Side-chain swaps in a nanobody against a CBS domain protein

The target is a CBS domain protein from Pseudoxanthomonas: MKVRDVMNPDACVVSLDDTAQQAATLMAENDIASLPVVDEGQLAGVVSDRDIALNVVAEGRSASTSVRDVMTSRAIYCIDDEDVDDVLSRMARLASNRLPVVDHGGKLVGILIRR

The starting nanobody, numbered sequentially rather than by an antibody scheme, is: QVQLVESGGGPVEAGGSLRLSCAASGRTSSIKEMAWFRQAPGKEREFLSVLNLRFGRTSIADSVKGRFTMSRDPAKITVYLQMNGLKPEDTAVYYCAAAEFYSVGFDPGVFEDADWGQGTQVTVSS

Backbone model:
Amino acid sequence: MKVRDVMNPDACVVSLDDTAQQAATLMAENDIASLPVVDEGQLAGVVSDRDIALNVVAEGRSASTSVRDVMTSRAIYCIDDEDVDDVLSRMARLASNRLPVVDHGGKLVGILIRR
Amino acid sequence: QVQLVESGGGPVEAGGSLRLSCAASGRTSSIKEMAWFRQAPGKEREFLSVLNLRFGRTSIADSVKGRFTMSRDPAKITVYLQMNGLKPEDTAVYYCAAAEFYSVGFDPGVFEDADWGQGTQVTVSS
Repeated sequence: MKVRDVMNPDACVVSLDDTAQQAATLMAENDIASLPVVDEGQLAGVVSDRDIALNVVAEGRSASTSVRDVMTSRAIYCIDDEDVDDVLSRMARLASNRLPVVDHGGKLVGILIRR
Repeated sequence: QVQLVESGGGPVEAGGSLRLSCAASGRTSSIKEMAWFRQAPGKEREFLSVLNLRFGRTSIADSVKGRFTMSRDPAKITVYLQMNGLKPEDTAVYYCAAAEFYSVGFDPGVFEDADWGQGTQVTVSS
């Protein structure tokens, strides 16, 4: 069974040019701690509530600071044709519950959720 | 577990070149990415480059872009760091790391749980 057979294809995302406020609003609305960041559909990174706390609020920067300047680029991901049990096993070892899924071209195509 | 062995370090004059290599052995089928880092005395470990083993794509830190190039041996799990135009501030221990996940961009935290080599010393004299 492949990751694309079980992933959520409707991932909530932001773009590099969205603001920290827009990202935080989406996190609050969807009760999630991080969002994939895309650039023209390509996975470019991940932005988290911790990134916003540390890189915007703690630094005294504006809530309009772009996601490009906030994110730490801590995006790990899997590929949509990987074996799902192998990927879930790796996620469990890293205590990760949400993992972006890309195709062979690096385009974000979904999110794999463990639990 | 994966064992990583770096080689190719040593003394070099400013402006010179070195090619580092890192050979992986052990459970190499689990490796998704390999990366180079360096650490100068009294400084934090600095990310330099990462190679995606599935697609062969590389990323390189802006601080060394244009001078350093990462590549791999297509026949085995060995990666290289070609270092040109070396400067005294490039003096550091250079480390290879291997990760079980793919990553995008530069991420100093992604390799926190990686397997690491012992490092190879690069010393650039004026």

All structures and binding effects here are computed, and only experiments could confirm them.

What happens with Phe106→Val in the binder's CDR3, where the ring only grazes the target's Ser73? The mutant is predicted to bind far better and becomes the best design so far. Valine packs against the target's Met71, and the binder's Ser103 gains packing and hydrogen bonds with the target's Arg74. The smaller side chain probably lets the two loops settle together.

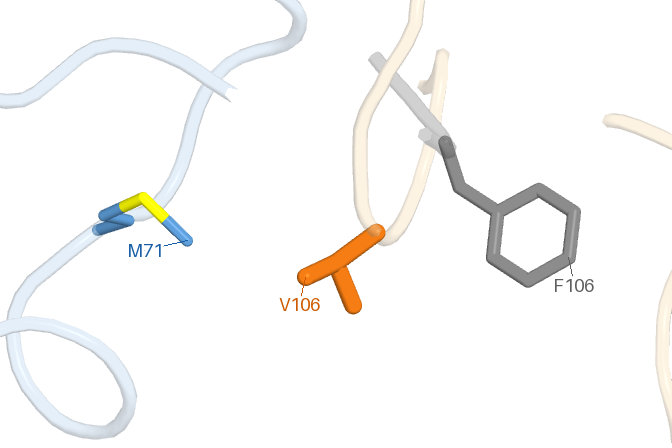
Phe106→Val beside the target's Met71, with the old side chain gray, the new one orange and target residues blue. These views use one predicted model apiece and draw its polar contacts as dashes; only those that persist from model to model count as bonds in the text.

How does Val104→His fare in CDR3, where valine packs against the target's Leu43, Ala44 and Tyr77 and shares a backbone hydrogen bond with its Ala75? The swap is predicted to be very harmful. The binder can no longer be placed with confidence, so its contacts are unknown. A larger, polar ring may not fit this mostly hydrophobic patch.

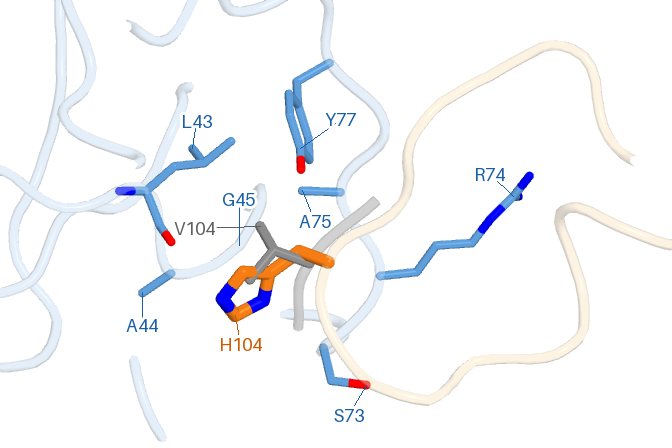
Val104→His near the target's Leu43, Ala44, Ala75 and Tyr77.

What about Ser103→Val, at a CDR3 residue that hydrogen-bonds to the target's Arg74 and packs against both it and Ile76? Predicted binding is much worse. Valine merely brushes the target's Ala75, Ile76 and Tyr77, and the binder's Phe101 loses packing on the target's Arg90 and Met91. A branched side chain with no hydroxyl seems to unseat this stretch of loop.

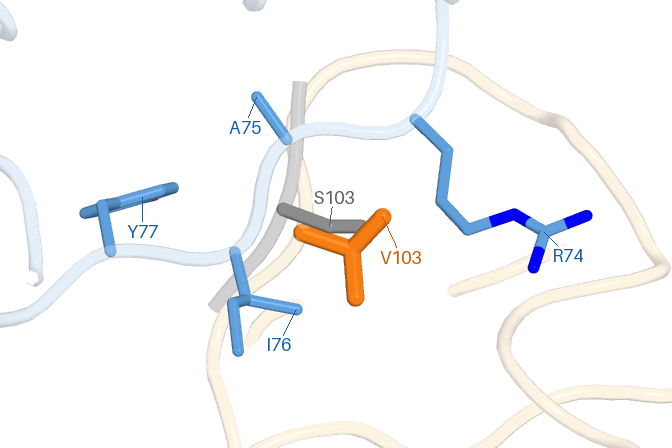
Ser103→Val with the target's Arg74, Ala75, Ile76 and Tyr77.

How does the target take Val104→Thr, which keeps the shape of the binder residue resting on its Leu43, Ala44 and Tyr77? This mutant is predicted to bind far worse. Threonine adds hydrogen bonds to the target backbone at Ser73 and Ala75 but loses Ala44, and the binder's Ser103 stops bonding to the target's Arg74. The site appears to prefer a nonpolar group, even when a hydroxyl finds partners.

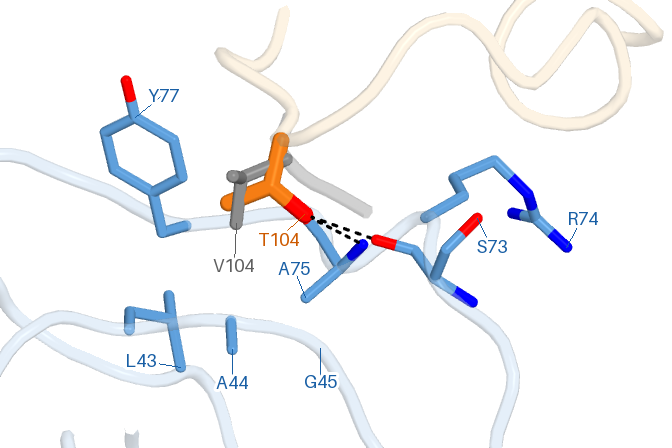
Val104→Thr among the target's Leu43, Ala44, Ser73, Ala75 and Tyr77.

What comes of Tyr102→Trp in CDR3, where tyrosine pairs backbones with the target's Tyr77 and packs against that residue and Ile79? The change is predicted to do great harm. No reliable binding arrangement emerges, perhaps because the double ring is too bulky to let the backbones meet.

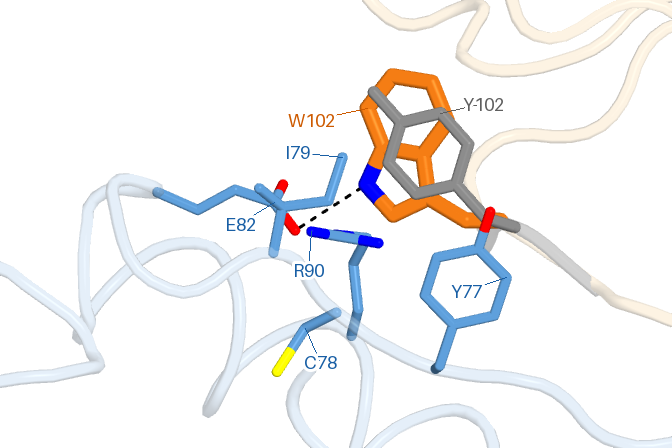
Tyr102→Trp near the target's Tyr77, Ile79 and Glu82.

Over in CDR2, what does Phe55→Lys do to a position that packs against the target's Ile79 and His104? The mutant is predicted to bind worse. Lysine hydrogen-bonds to the backbone of that histidine but gives up both packing contacts, and one polar bond is probably poor compensation for a hydrophobic ring.

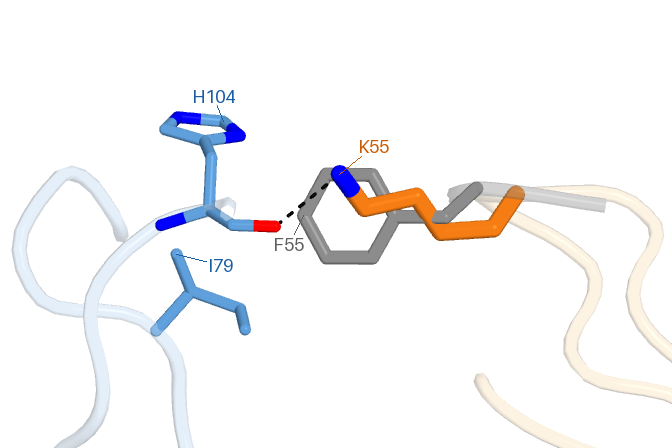
Phe55→Lys beside the target's Ile79 and His104.

Does Arg57→Pro matter, given that this CDR2 arginine hydrogen-bonds to the backbone of the target's His104? The swap is predicted to be harmful. Proline makes no lasting contact, and the binder's Ser103 lets go of the target's Arg74. The missing bond or a stiffer backbone could be responsible.

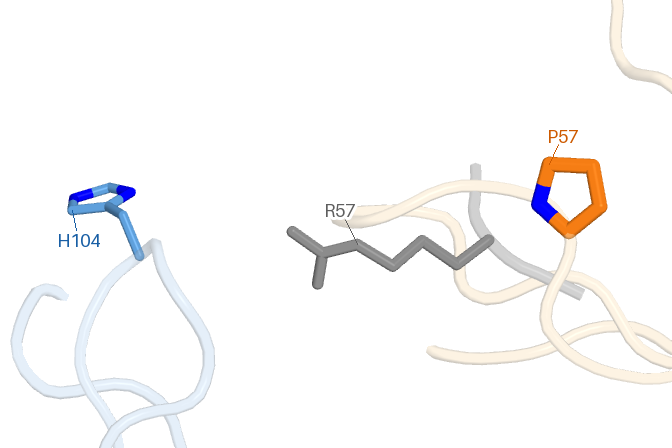
Arg57→Pro near the target's His104.

What follows from Ser103→Asp, which puts a negative charge where the binder's serine bonds to the target's Arg74? The prediction is for far worse binding. Aspartate forms a salt bridge with that arginine and bonds to the target's Ala75 backbone, yet the binder's Phe101 loses the target's Met91 and Leu99. As with valine, replacing the small serine seems to disturb hydrophobic packing nearby.

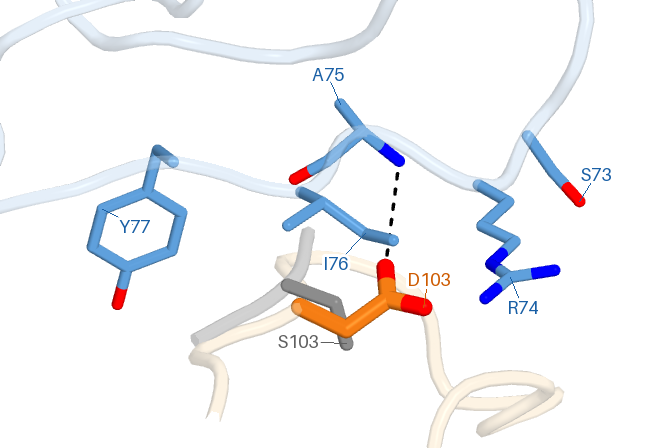
Ser103→Asp with the target's Arg74, Ala75 and Ile76.

How does Phe55→His compare, setting a different ring where the binder meets the target's Ile79 and His104? It is predicted to be very harmful. The new histidine holds no steady contact with the target. Together with the lysine result, this suggests that the position needs a hydrophobic surface, which a small polar ring cannot supply.

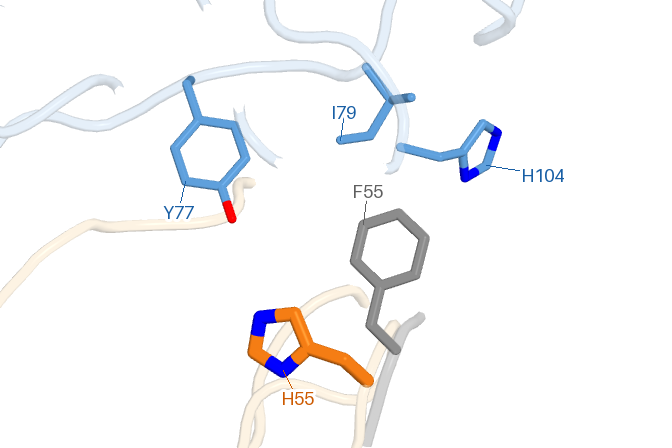
Phe55→His near the target's Tyr77, Ile79 and His104.

What is the effect of Gly105→Ser, at a CDR3 residue whose backbone hydrogen-bonds to the target's Arg74? This mutant is predicted to bind much worse. Serine packs and bonds with the target's Ser73 instead, while the binder's Ser103 also loses its hold on the arginine. Glycine may allow a backbone shape that even a small side chain disfavors.

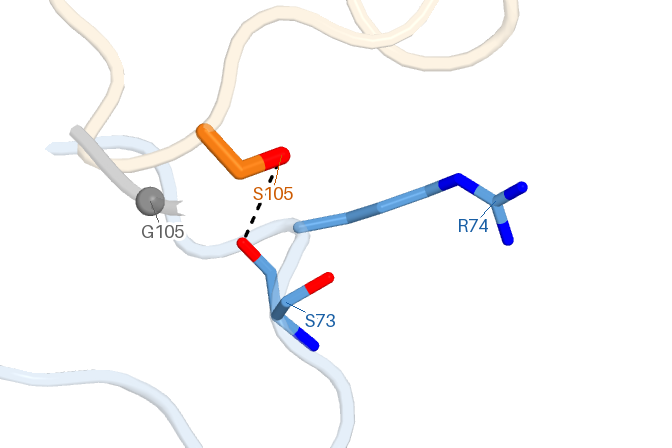
Gly105→Ser with the target's Ser73 and Arg74, the old binder overlaid on the new pose.

In CDR1, what does Arg27→Tyr change, where the arginine sits close to the like charge of the target's Arg93? The swap is predicted to be harmless but no real help, and it is not kept. Tyrosine finds no stable contact. The repulsion it removes was probably weak.

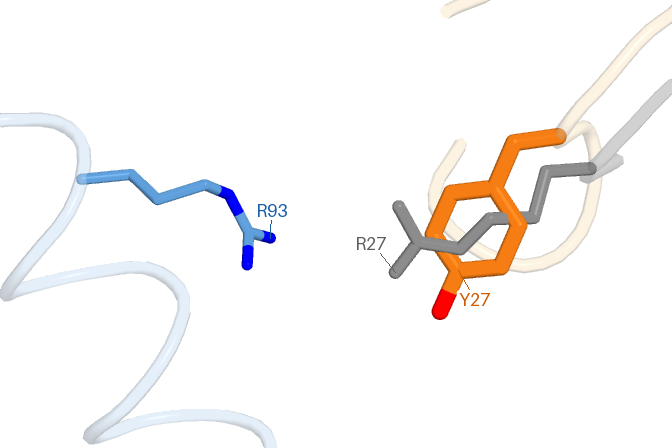
Arg27→Tyr near the target's Arg93.

What about Arg54→Phe in CDR2, where arginine packs on the target's Ile79, forms a salt bridge with its Asp81 and hydrogen-bonds to its His104? The mutant is predicted to bind better and is now the best design so far. Phenylalanine packs against the isoleucine and histidine, and the binder's Phe55 extends its packing to the target's Tyr77, Val102 and Gly106. This wider hydrophobic contact apparently outweighs the lost polar bonds.

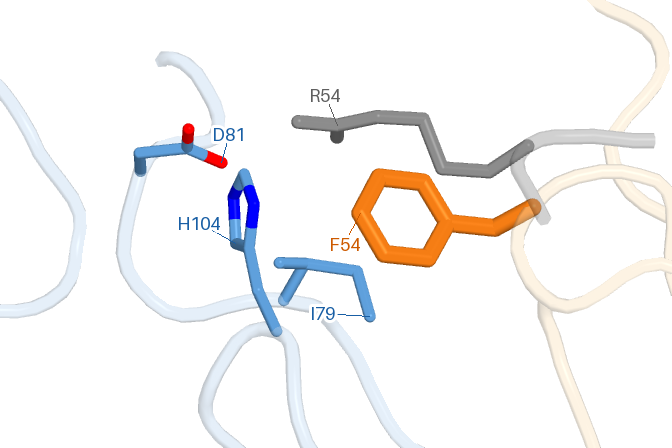
Arg54→Phe with the target's Ile79, Asp81 and His104.

How does Asp113→Tyr turn out, at a CDR3 position that leans on the target's Leu94? It is predicted to be helpful and is carried forward. Tyrosine has no persistent target contact, so its own contacts do not explain the gain. The effect may come through loop shape, since the backbones of the binder's Ser103 and Gly105 gain bonds to the target's Arg74, and its Val106 reaches the target's Thr72.

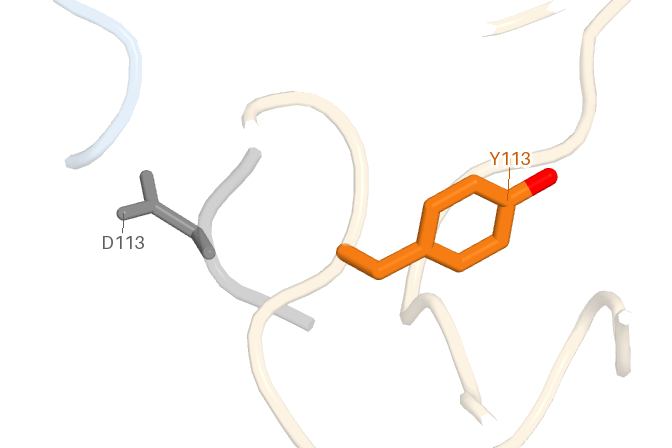
Asp113→Tyr, the old binder overlaid on the new pose, with no target residue near enough to draw.

What does Val104→Pro do where the binder packs on the target's Leu43, Ala44 and Tyr77 and pairs backbones with its Ala75? Binding is predicted to be far worse. Proline packs against all four residues, but the backbone bond disappears, as does the grip of the binder's Ser103 on the target's Arg74. Proline has no amide hydrogen to donate, which suggests that nonpolar packing alone is not enough here.

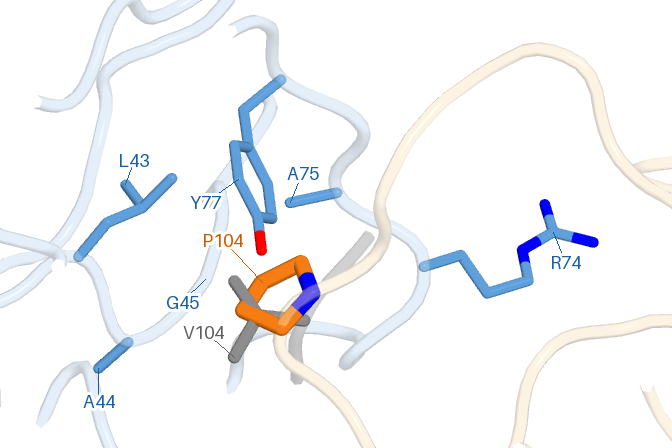
Val104→Pro among the target's Leu43, Ala44, Ala75 and Tyr77.

How is Tyr102→His received, at the binder residue that bonds to the backbone of the target's Tyr77 and packs on it and Ile79? The swap is predicted to be harmless, with no clear gain, so tyrosine stays. Histidine preserves all of these contacts. Set beside tryptophan, it suggests that either single ring will do, provided the backbones can pair.

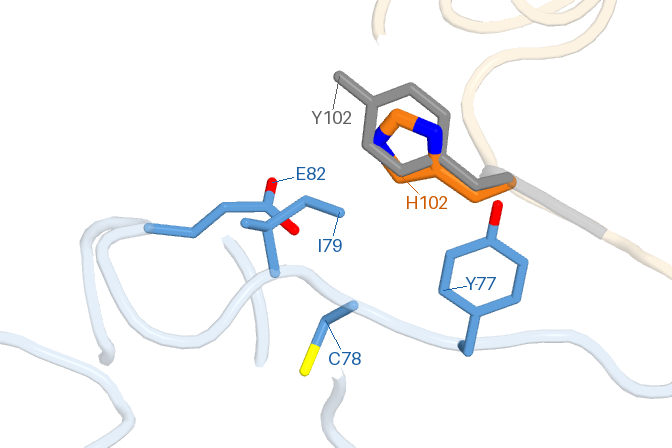
Tyr102→His beside the target's Tyr77 and Ile79.

What happens with Phe101→Trp in CDR3, where the ring lies among the target's Ile76, Arg90, Leu94 and Leu99? This mutant is predicted to bind better and takes over as the best design so far. Tryptophan keeps those four contacts and adds the target's Val87 and Met91. The larger ring likely fills this hydrophobic pocket more completely.

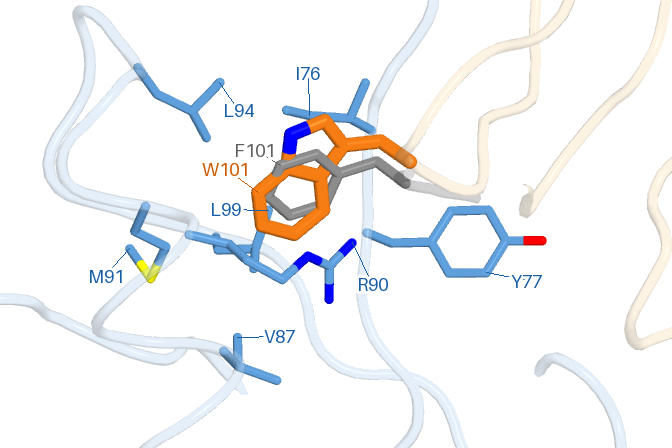
Phe101→Trp with the target's Ile76, Val87, Arg90, Met91, Leu94 and Leu99.

And what of Phe54→Ser, at the CDR2 ring that rests against the target's Ile79 and His104? The swap is predicted to be harmful and is dropped. Serine hardly reaches either residue, and the binder's Phe55 loses the target's Val102 and Gly105. The earlier gain at this position therefore probably came from the ring itself, rather than just from removing arginine.

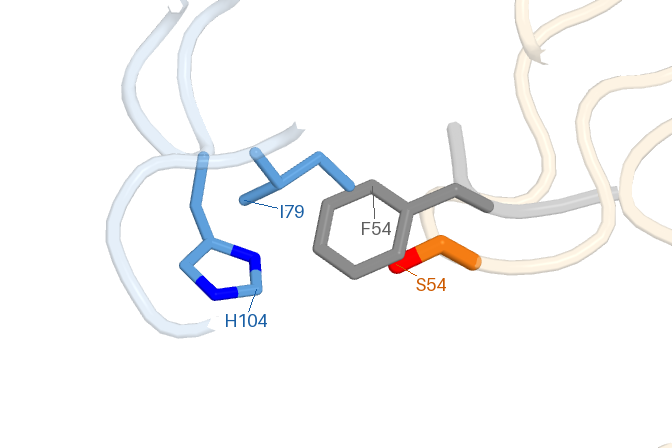
Phe54→Ser near the target's Ile79 and His104.

The best design overall carries Arg54→Phe + Phe101→Trp + Phe106→Val + Asp113→Tyr. It has a confidently modelled interface and is predicted to bind far better than the starting nanobody. Its sequence is: QVQLVESGGGPVEAGGSLRLSCAASGRTSSIKEMAWFRQAPGKEREFLSVLNLFFGRTSIADSVKGRFTMSRDPAKITVYLQMNGLKPEDTAVYYCAAAEWYSVGVDPGVFEYADWGQGTQVTVSS

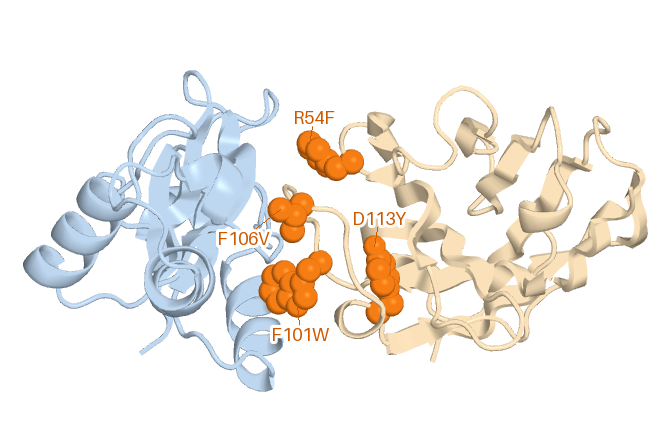
The final complex, with the target pale blue, the binder pale orange and the side chains changed from the start as orange spheres.

The predictions favor a binder whose CDR3 follows the target from Met71 to Ile79, pairing backbones at Ala75 and Tyr77. Binder position 101 does best with tryptophan in the pocket lined by the target's Ile76, Val87, Met91, Leu94 and Leu99, while position 102 takes a single ring, tyrosine or histidine. The binder's Ser103 and Gly105 stay small and bond to the target's Arg74. Between them, Val104 supplies both nonpolar packing and a backbone amide, and at position 106 valine is preferred to phenylalanine.

In CDR2, the predictions favor phenylalanines at 54 and 55 against the target's Ile79 and His104, with the binder's Arg57 retained. Tyrosine at binder position 113 seems to help indirectly. They disfavor tryptophan at 102, added bulk at 103 or 105, polar side chains at 54, 55 or 104, and proline at 57 or 104. On this target, a new hydrogen bond or salt bridge is not expected to pay off when it costs hydrophobic packing.